The target is a bacterial NAD-binding protein, or possibly one domain of it. The site is a mostly helical surface bordered by loops and by the start of the chain.

Target sequence: MSSKLKLALNSWAFALTHGIAESLSIAESLGVDPSLVIDVVKDGPMDSPYFQLKSAAIIAGNYDPSFSLDNAVKDAELIVDASKRAGVKVDSVEAGLERFKRAQQAGHGNKDMAATYFAKSL

The starting design is a helical minibinder of 76 residues: MRRAIREMAEVMTDRQLRRVASQVEELLASGDLSEEVVYAGNSALWQIAPEADPDEFTEEVARDVLEIIREVLAAR

Backbone model:
Amino acid sequence: MSSKLKLALNSWAFALTHGIAESLSIAESLGVDPSLVIDVVKDGPMDSPYFQLKSAAIIAGNYDPSFSLDNAVKDAELIVDASKRAGVKVDSVEAGLERFKRAQQAGHGNKDMAATYFAKSL
Amino acid sequence: MRRAIREMAEVMTDRQLRRVASQVEELLASGDLSEEVVYAGNSALWQIAPEADPDEFTEEVARDVLEIIREVLAAR
């Protein structure tokens, strides 16, 4: 896998992770049990192995890193930089990078990148 | 590494697992870990461990992936 392809694939993994974390945060802030988000998605067309793995980890409060938040910041910066050089606007990646940085500043750098969950109200 | 692979494998479908296993088996059969094999191996690894660091595809990792997939499928 080329380093350029890896950047594109990482942008996908980051978008999924932020989307999962934000969806659970929205449910929580509106007074809805976040596990109901998982129940509705499960076995449907929006489900995936990655959704099930990350959402379950967030609900359980398990942030043992598969990919550290510190590394996610570094890689998101690489994606933004490479995209600027290529002339591609990457709004989702830039917004996600800001979420990663907020969670990092709050002390979650050694946790899994799902700890973007902690960027919800910092 | 093995924990991350197993956690993902347990939520993947049989078809997804068999596809990754076939790709990794083919790469191991090529023998030498040339730069081309490592590139292809990192792509296969991404499917079951998308959060692995770059250049982690080794003969040991490849055998671990196959062992874990076989164990997960056998338990189903």
């Amino acid at each position: 896998m080329s380093s350029k392809l890896k950047l594109a694939l990482n942008s996908w993994a980051f978008a999924l992770t932020h989307g999962i974390a934000e969806s659970l945060s929205i449910a929580e802030s509106l007074g809805v049990d976040p596990s109901l988000v998982i129940d509705v998605v499960k076995d449907g067309p929006m489900d995936s192995p990655y959704f099930q793995l990350k959402s379950a980890a967030i609900i359980a409060g398990n942030y043992d890193p598969s990919f550290s938040l510190d590394n996610a910041v570094k890689d998101a910066e690489l994606i933004v930089d490479a995209s600027k050089r290529a002339g591609v606007k990457v709004d989702s990646v830039e917004a996600g990078l800001e979420r990663f940085k907020r969670a990092q500043q709050a002390g979650h750098g050694n946790k899994d990148m799902a700890a973007t969950y902690f960027a919800k109200s910092l | 590494m093995r924990r991350a692979i197993r956690e993902m494998a347990e939520v993947m479908t049989d078809r997804q697992l068999r596809r990754v296993a076939s790709q990794v088996e083919e790469l191991l059969a090529s023998g030498d870990l040339s730069e081309e094999v490592v590139y292809a191996g990192n792509s296969a690894l991404w499917q079951i461990a998308p959060e692995a660091d770059p250049d982690e595809f080794t003969e040991e990792v490849a055998r671990d992936v196959l062992e874990i997939i076989r164990e997960v499928l056998a338990a189903r």

Every structure and binding verdict here comes from computation rather than experiment. Each round alters the best design so far; replaced residues belong to the binder, and the partners they touch belong to the target.

The first round puts methionine in place of Arg3, aspartate in place of Asn42, asparagine in place of Pro50 and glutamine in place of Glu51. Pro50 rests on target Tyr50, and Glu51 forms a salt bridge with Lys54. Does predicted binding go up, go down or stay flat? Down. No reliable pose emerges, so losing those contacts is only a possible cause.

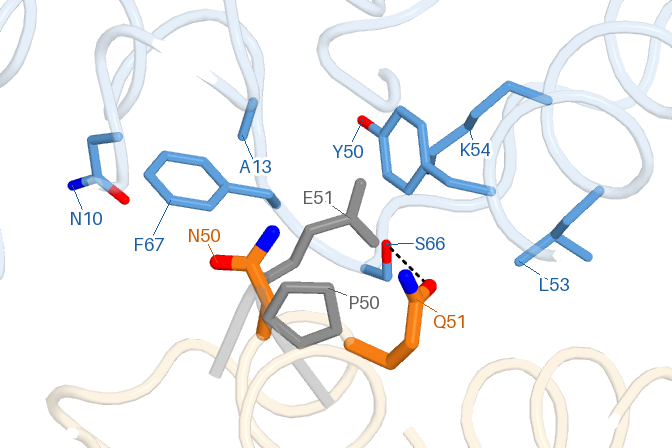
Gln51 and Asn50 (orange) replace glutamate and proline (gray) near target Tyr50, Lys54 and Phe67 (blue). Throughout, dashed lines are the polar contacts of just the one model drawn; a bond that most other predictions lack is treated as absent in the text.

Next come tyrosine in place of Val11, asparagine in place of Glu51 and valine in place of Pro54. Val11 touches target Pro49, Glu51 pairs with Lys54 but lies near Asp112, and Pro54 grazes Lys6. Is this likely to harm binding? No, it is predicted to help, and all three are kept. Tyr11 extends to Gln52 and Leu53, Asn51 meets Leu53, and Val54's backbone hydrogen-bonds to Lys6. Wider packing and less charge repulsion may outweigh the lost salt bridge.

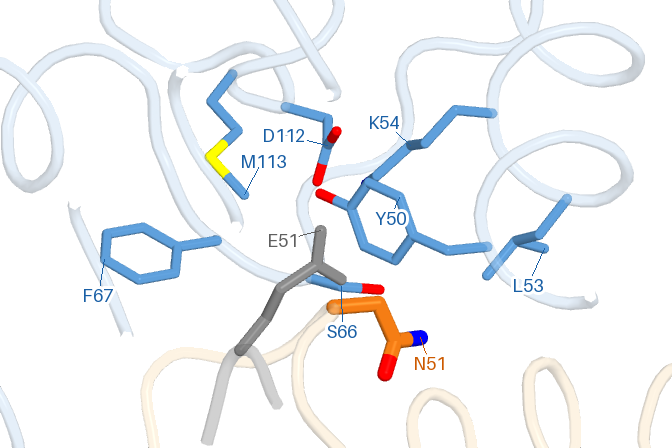
Asparagine replaces Glu51 near target Leu53, Lys54 and Asp112.

Consider tyrosine in place of Arg3, histidine in place of Glu7 and tryptophan in place of Ala52. Arg3 hydrogen-bonds to target Pro65 and Ser66; the others make little contact. Better binder, worse or equivalent? Worse, as modelled. Tyr3 and His7 reach Leu53 in a shifted pose, apparently displacing the binder's Met8 and Tyr11 from it.

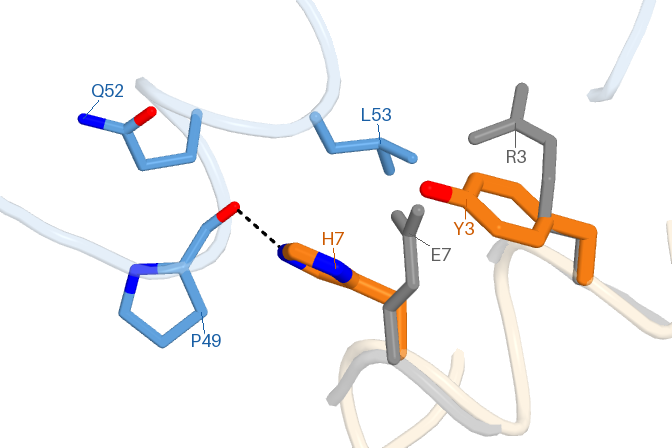
His7 and Tyr3 appear near target Pro49 and Leu53, with the old binder laid onto the new pose.

Now take tyrosine in place of both Met8 and Val54, and methionine in place of Tyr39. Met8 lies against target Pro49, Tyr50 and Leu53, Val54 bonds to Lys6, and Tyr39 holds Met1. Where does this land relative to the best design so far? Below it in predicted binding. Tyr8 misses Pro49 and Tyr54 loses the backbone bond; either could matter.

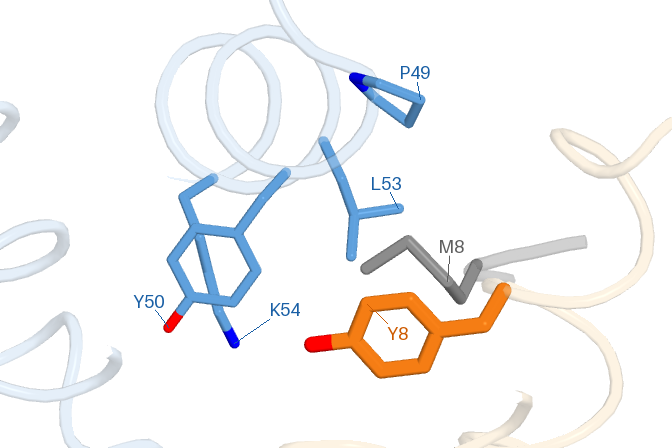
Tyrosine replaces Met8 near target Pro49, Tyr50 and Leu53.

What affinity change is expected from lysine in place of Glu7, glutamine in place of Met12 and arginine in place of Asp55, given that Met12 rests on target Pro49 and the others only skim the surface? None to speak of, so the replacements are dropped. Gln12 keeps Pro49 and Lys7 gains a salt bridge to Asp64, perhaps worth little in competition with water.

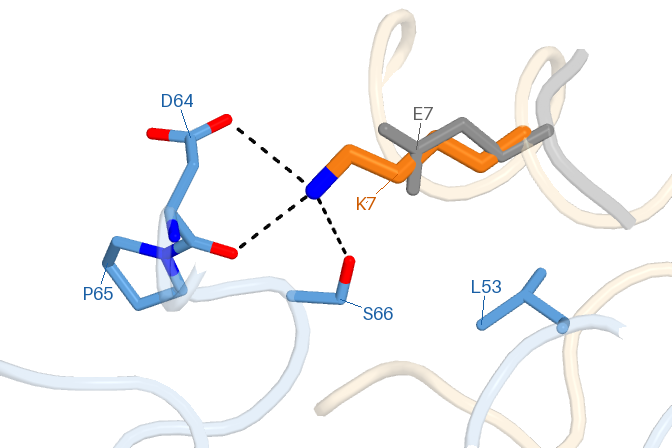
Lysine replaces Glu7 near target Asp64 and Ser66.

Try phenylalanine in place of Gln16, methionine in place of Ser43 and tyrosine in place of Ala52, all at the fringe of the interface. Frankly, is this bad news? Yes, predicted binding suffers badly, with no dependable pose. The faint original contacts do not explain why.

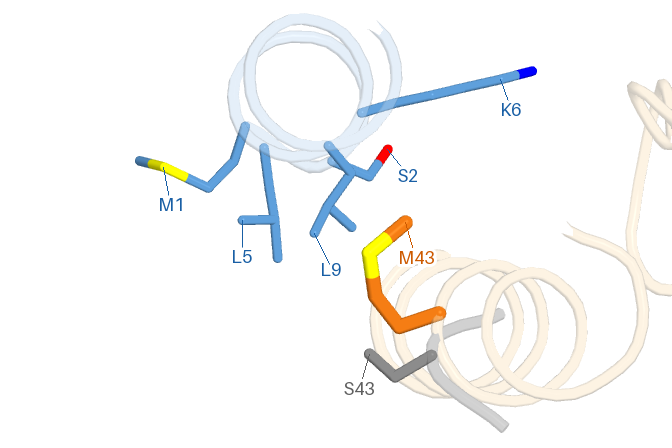
Methionine replaces Ser43 near target Met1, Leu5 and Leu9.

This round has glutamine in place of both Glu7 and Ala52, arginine in place of Tyr39 and lysine in place of Asn42. The first two brush target Ser66; the others lean on Met1. Up, down or flat? Flat, by prediction, and nothing is kept. Arg39 retains the backbone hydrogen bond to Met1, which apparently does not require tyrosine, while Gln52 bonds to Ser66 as the binder's Asp53 lets go.

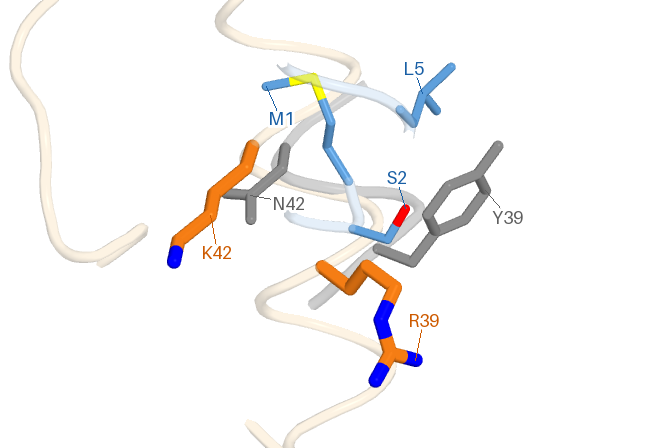
Arg39 and Lys42 replace tyrosine and asparagine near target Met1 and Ser2.

Suppose we have isoleucine in place of Val24, which lacks a steady partner, and phenylalanine in place of Pro50, which touches target Tyr50. Is harm likely? No, computed binding improves, and both carry forward. Phe50 nestles among Asn10, Ala13, Phe14, Tyr50, Phe67 and Met113. Filling this largely hydrophobic pocket is a plausible reason, though the replacements are not tested separately.

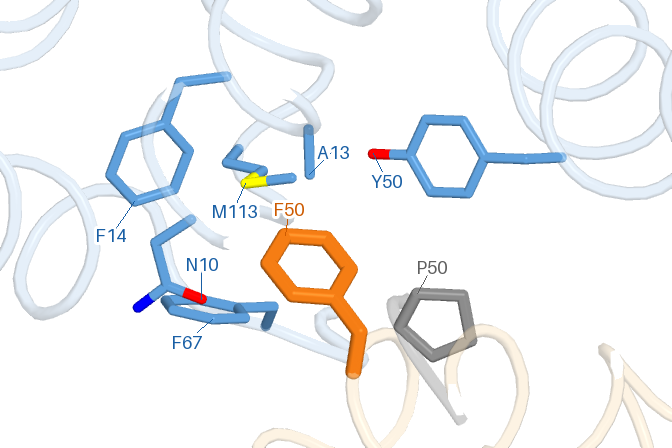
Phenylalanine replaces Pro50 among target Ala13, Phe14, Tyr50, Phe67 and Met113.

Weigh threonine in place of Glu7, phenylalanine in place of Met8, valine in place of Gln47 and isoleucine in place of Phe50. Glu7 and Met8 touch target Leu53, Gln47 bonds to Tyr50's backbone, and Phe50 fills the pocket. Better, worse or equivalent? Far worse in prediction, without a trustworthy pose. Threonine, valine and isoleucine all branch near the backbone, which may strain the helices as well as cost contacts.

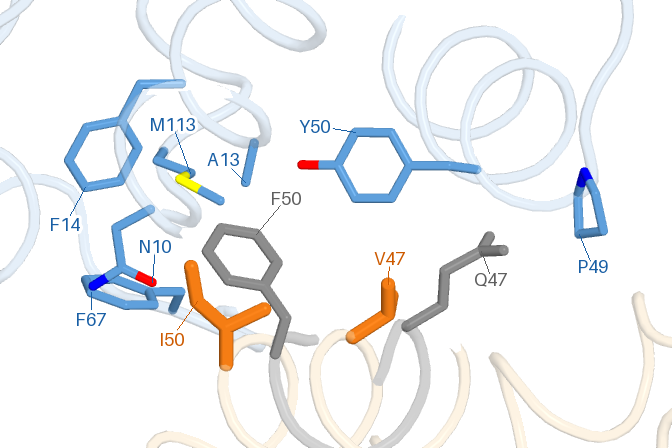
Ile50 and Val47 replace phenylalanine and glutamine near target Phe14, Pro49 and Tyr50.

Another round puts alanine in place of Glu7, glutamine in place of Tyr11, valine in place of Phe50 and glycine in place of Asn51. The originals cover target Leu53, occupy the pocket and hydrogen-bond to Ser66 and Lys54. Where does predicted binding land? Far below the best design so far. The pose is unresolved; smaller side chains probably leave too much surface uncovered.

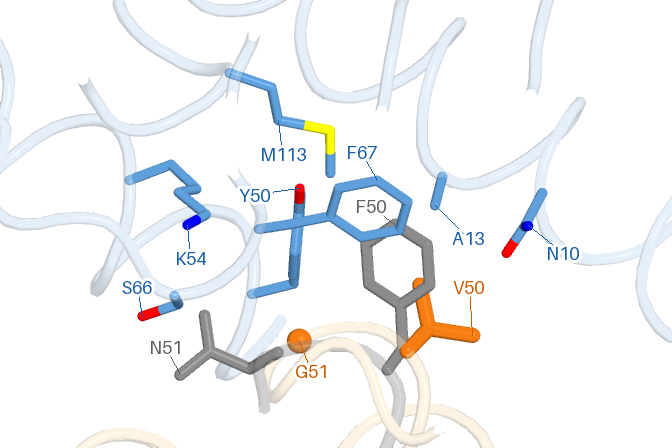
Val50 and Gly51 replace phenylalanine and asparagine near target Tyr50, Lys54 and Phe67.

Take glutamine in place of both Glu7 and Glu35, lysine in place of Glu36 and tyrosine in place of the pocket's occupant, Phe50. Glu7 bonds to target Ser66, Glu35 lies along Ser2, Leu5 and Lys6, and Glu36 grazes Leu5. What is the expected affinity change? A large decrease. The new tyrosine reaches only target Ala13 and Tyr50, suggesting its hydroxyl fits poorly, although both glutamines also give up earlier contacts.

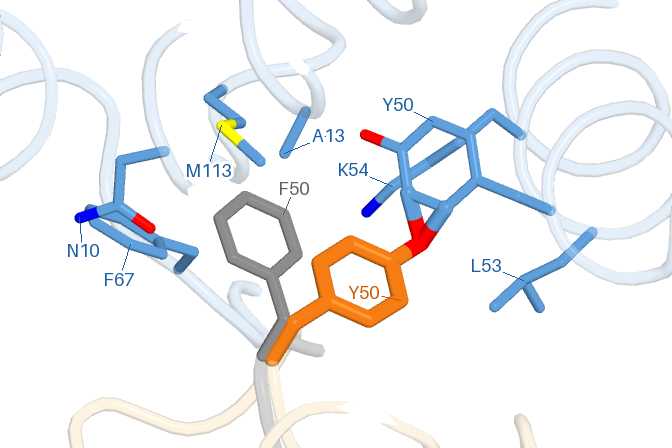
Tyrosine replaces Phe50 near target Ala13, Tyr50 and Met113.

What about isoleucine in place of Glu7, phenylalanine in place of Met12 and alanine in place of Glu35, whose partners include target Ser66, Pro49 and Lys6 respectively: bad news? Yes, modelled binding falls steeply. No convincing pose remains despite the binder's Phe50, hinting that this ring alone is insufficient.

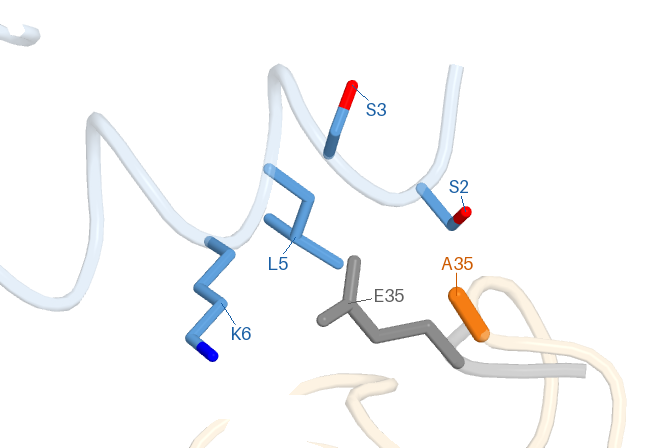
Alanine replaces Glu35 near target Ser2, Ser3 and Lys6, with the variant laid onto the earlier pose.

Next is proline in place of both Ser43 and Phe50, with glutamate in place of Asn51. Ser43 has no steady partner, Phe50 sits in the pocket, and Asn51 bonds to target Lys54. Up, down or flat? Sharply down, by prediction. Pro50 touches only Tyr50, and Glu51 regains its salt bridge but again approaches Asp112. An emptied pocket, repulsion and prolines in a helix could all contribute.

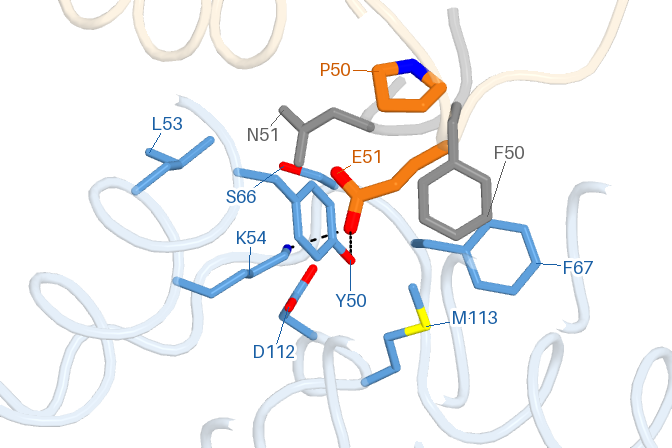
Glu51 and Pro50 replace asparagine and phenylalanine near target Tyr50, Lys54 and Asp112.

Consider leucine in place of Met8, histidine in place of Tyr11, phenylalanine in place of Trp46 and tyrosine in place of Asn51. The first two cover target Pro49 and Leu53, Trp46 meets Leu9, Trp12 and Ala13, and Asn51 bonds to Lys54. Is this likely to hurt? Yes, severely, in the prediction. Without a reliable pose, the blame cannot be divided.

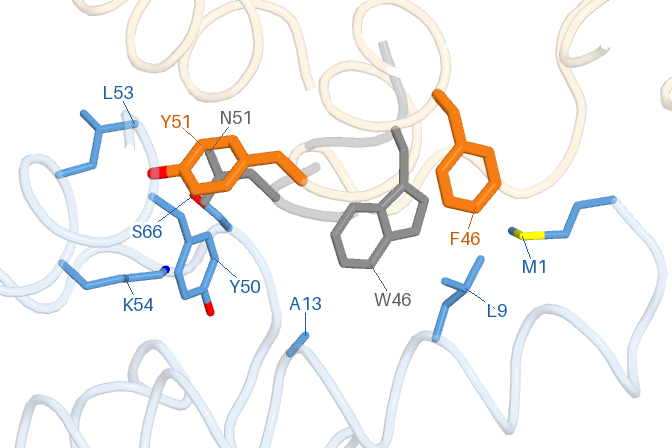
Tyr51 and Phe46 replace asparagine and tryptophan near target Leu9, Ala13 and Lys54.

Evaluate valine in place of Tyr11, which spans target Pro49, Gln52 and Leu53, with proline in place of Phe50 in the pocket: better, worse or equivalent? A worse predicted binder. Val11 keeps only Pro49 and Pro50 only Tyr50, suggesting that the rings together supply useful packing.

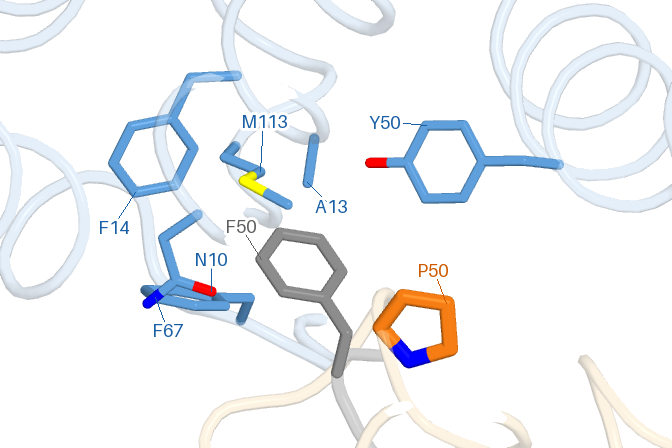
Proline replaces Phe50 near target Phe14, Tyr50 and Phe67.

Now try valine in place of Tyr11, isoleucine in place of Trp46 and proline in place of both Phe50 and Val54. The originals engage target Leu53, Leu9, the pocket and Lys6 respectively. Where does this land? Far below the best design so far in computed binding, with no clear pose. Beyond the lost rings, proline lacks a backbone NH, which may preclude the bond to Lys6.

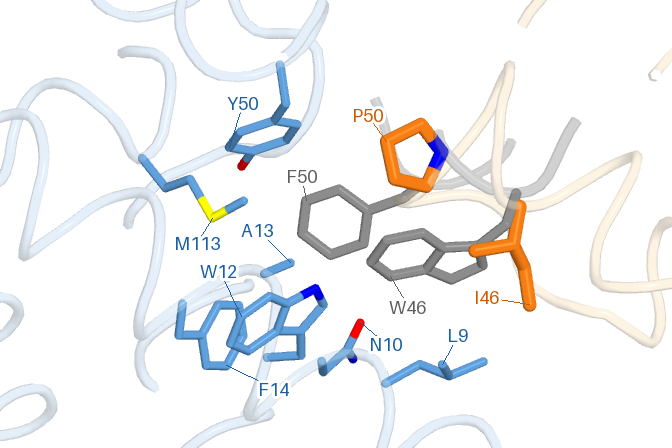
Pro50 and Ile46 replace phenylalanine and tryptophan near target Leu9, Trp12 and Phe14.

This round combines valine in place of Tyr11, glutamate in place of Asn51 and proline in place of both Phe50 and Ala62. Ala62 has no steady partner; the others engage target Leu53, Lys54 and the pocket. What affinity change is expected? A large decrease. The pose shifts, Pro50 merely grazes Asn10, and Glu51 makes no salt bridge. Pro62 may also distort its helix.

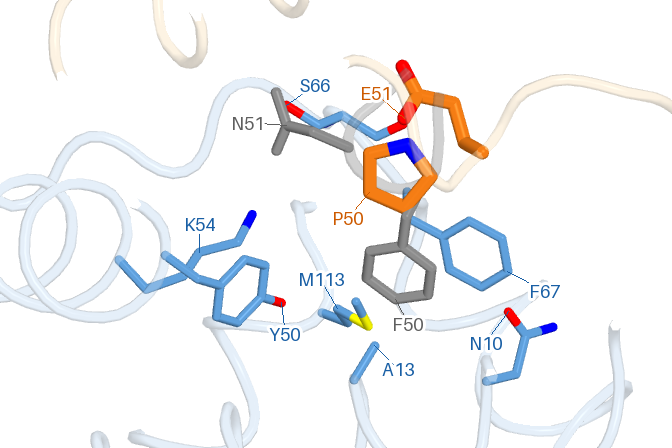
Pro50 and Glu51 replace phenylalanine and asparagine near target Asn10, Ser66 and Phe67.

Take arginine in place of both Gln23 and Ala74, leucine in place of Ala44 and phenylalanine in place of Trp46. Only Trp46 has steady partners: target Leu9, Trp12 and Ala13. Honestly, is this bad news? No, predicted binding rises, and all four stay. Phe46 retains Leu9 and Ala13, Leu44 reaches Pro49, and the arginines make no lasting contact. The added hydrophobic packing may help, but is not isolated.

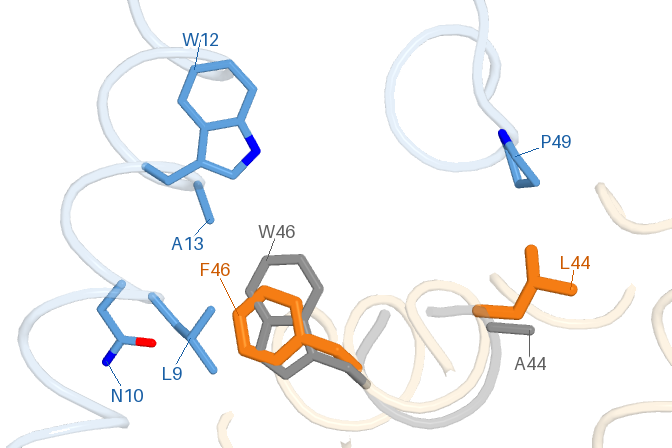
Phe46 and Leu44 replace tryptophan and alanine near target Leu9, Ala13 and Pro49.

Consider glutamate in place of both Val37 and Ser43, and valine in place of Ile68, none in steady contact with the target. Up, down or flat? Up, by prediction, and these are kept. The new residues also lack steady partners. The binder's Asp55 gains a hydrogen bond to target Ser2, but the contacts offer no direct explanation.

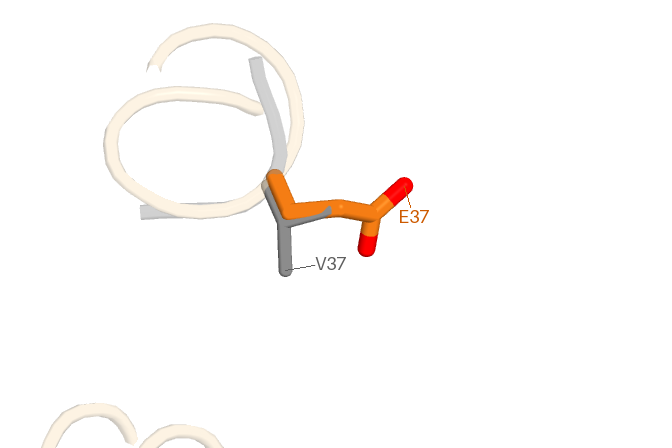
Glutamate replaces Val37, with no target residue close enough to draw.

That design is the best overall, with a confidently modelled interface and far better predicted binding than the start: MRRAIREMAEYMTDRQLRRVASRIEELLASGDLSEEEVYAGNELLFQIAFNADVDEFTEEVARDVLEVIREVLRAR

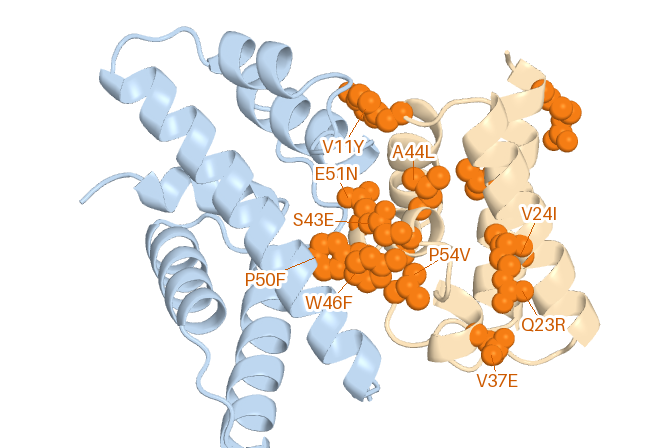
The final complex shows the target in pale blue, the binder in pale orange and side chains changed from the start as orange spheres.

The predictions favor a hydrophobic centre, with binder Phe50 in the pocket lined by target Ala13, Phe14, Tyr50, Phe67 and Met113. Beside it, they favor an aromatic residue at binder position 46 against target Leu9 and Ala13. The binder's Met8, Tyr11, Met12 and Leu44 supply broad, mostly nonpolar cover around target Pro49 and Leu53.

At the rim they favor hydrogen-bonding groups: binder Glu7 to target Ser66, Glu35 to Ser3, Gln47 to Tyr50, Asn51 to Lys54, Asp55 to Ser2, and the Val54 backbone to Lys6. Extra salt bridges to target Asp64 bring no evident gain.

The predictions disfavor smaller residues or tyrosine at binder position 50, a negative charge at 51 near target Asp112, aromatic bulk at 8 or 52, and added prolines. Because every round changes several residues, these preferences are inferred from combinations.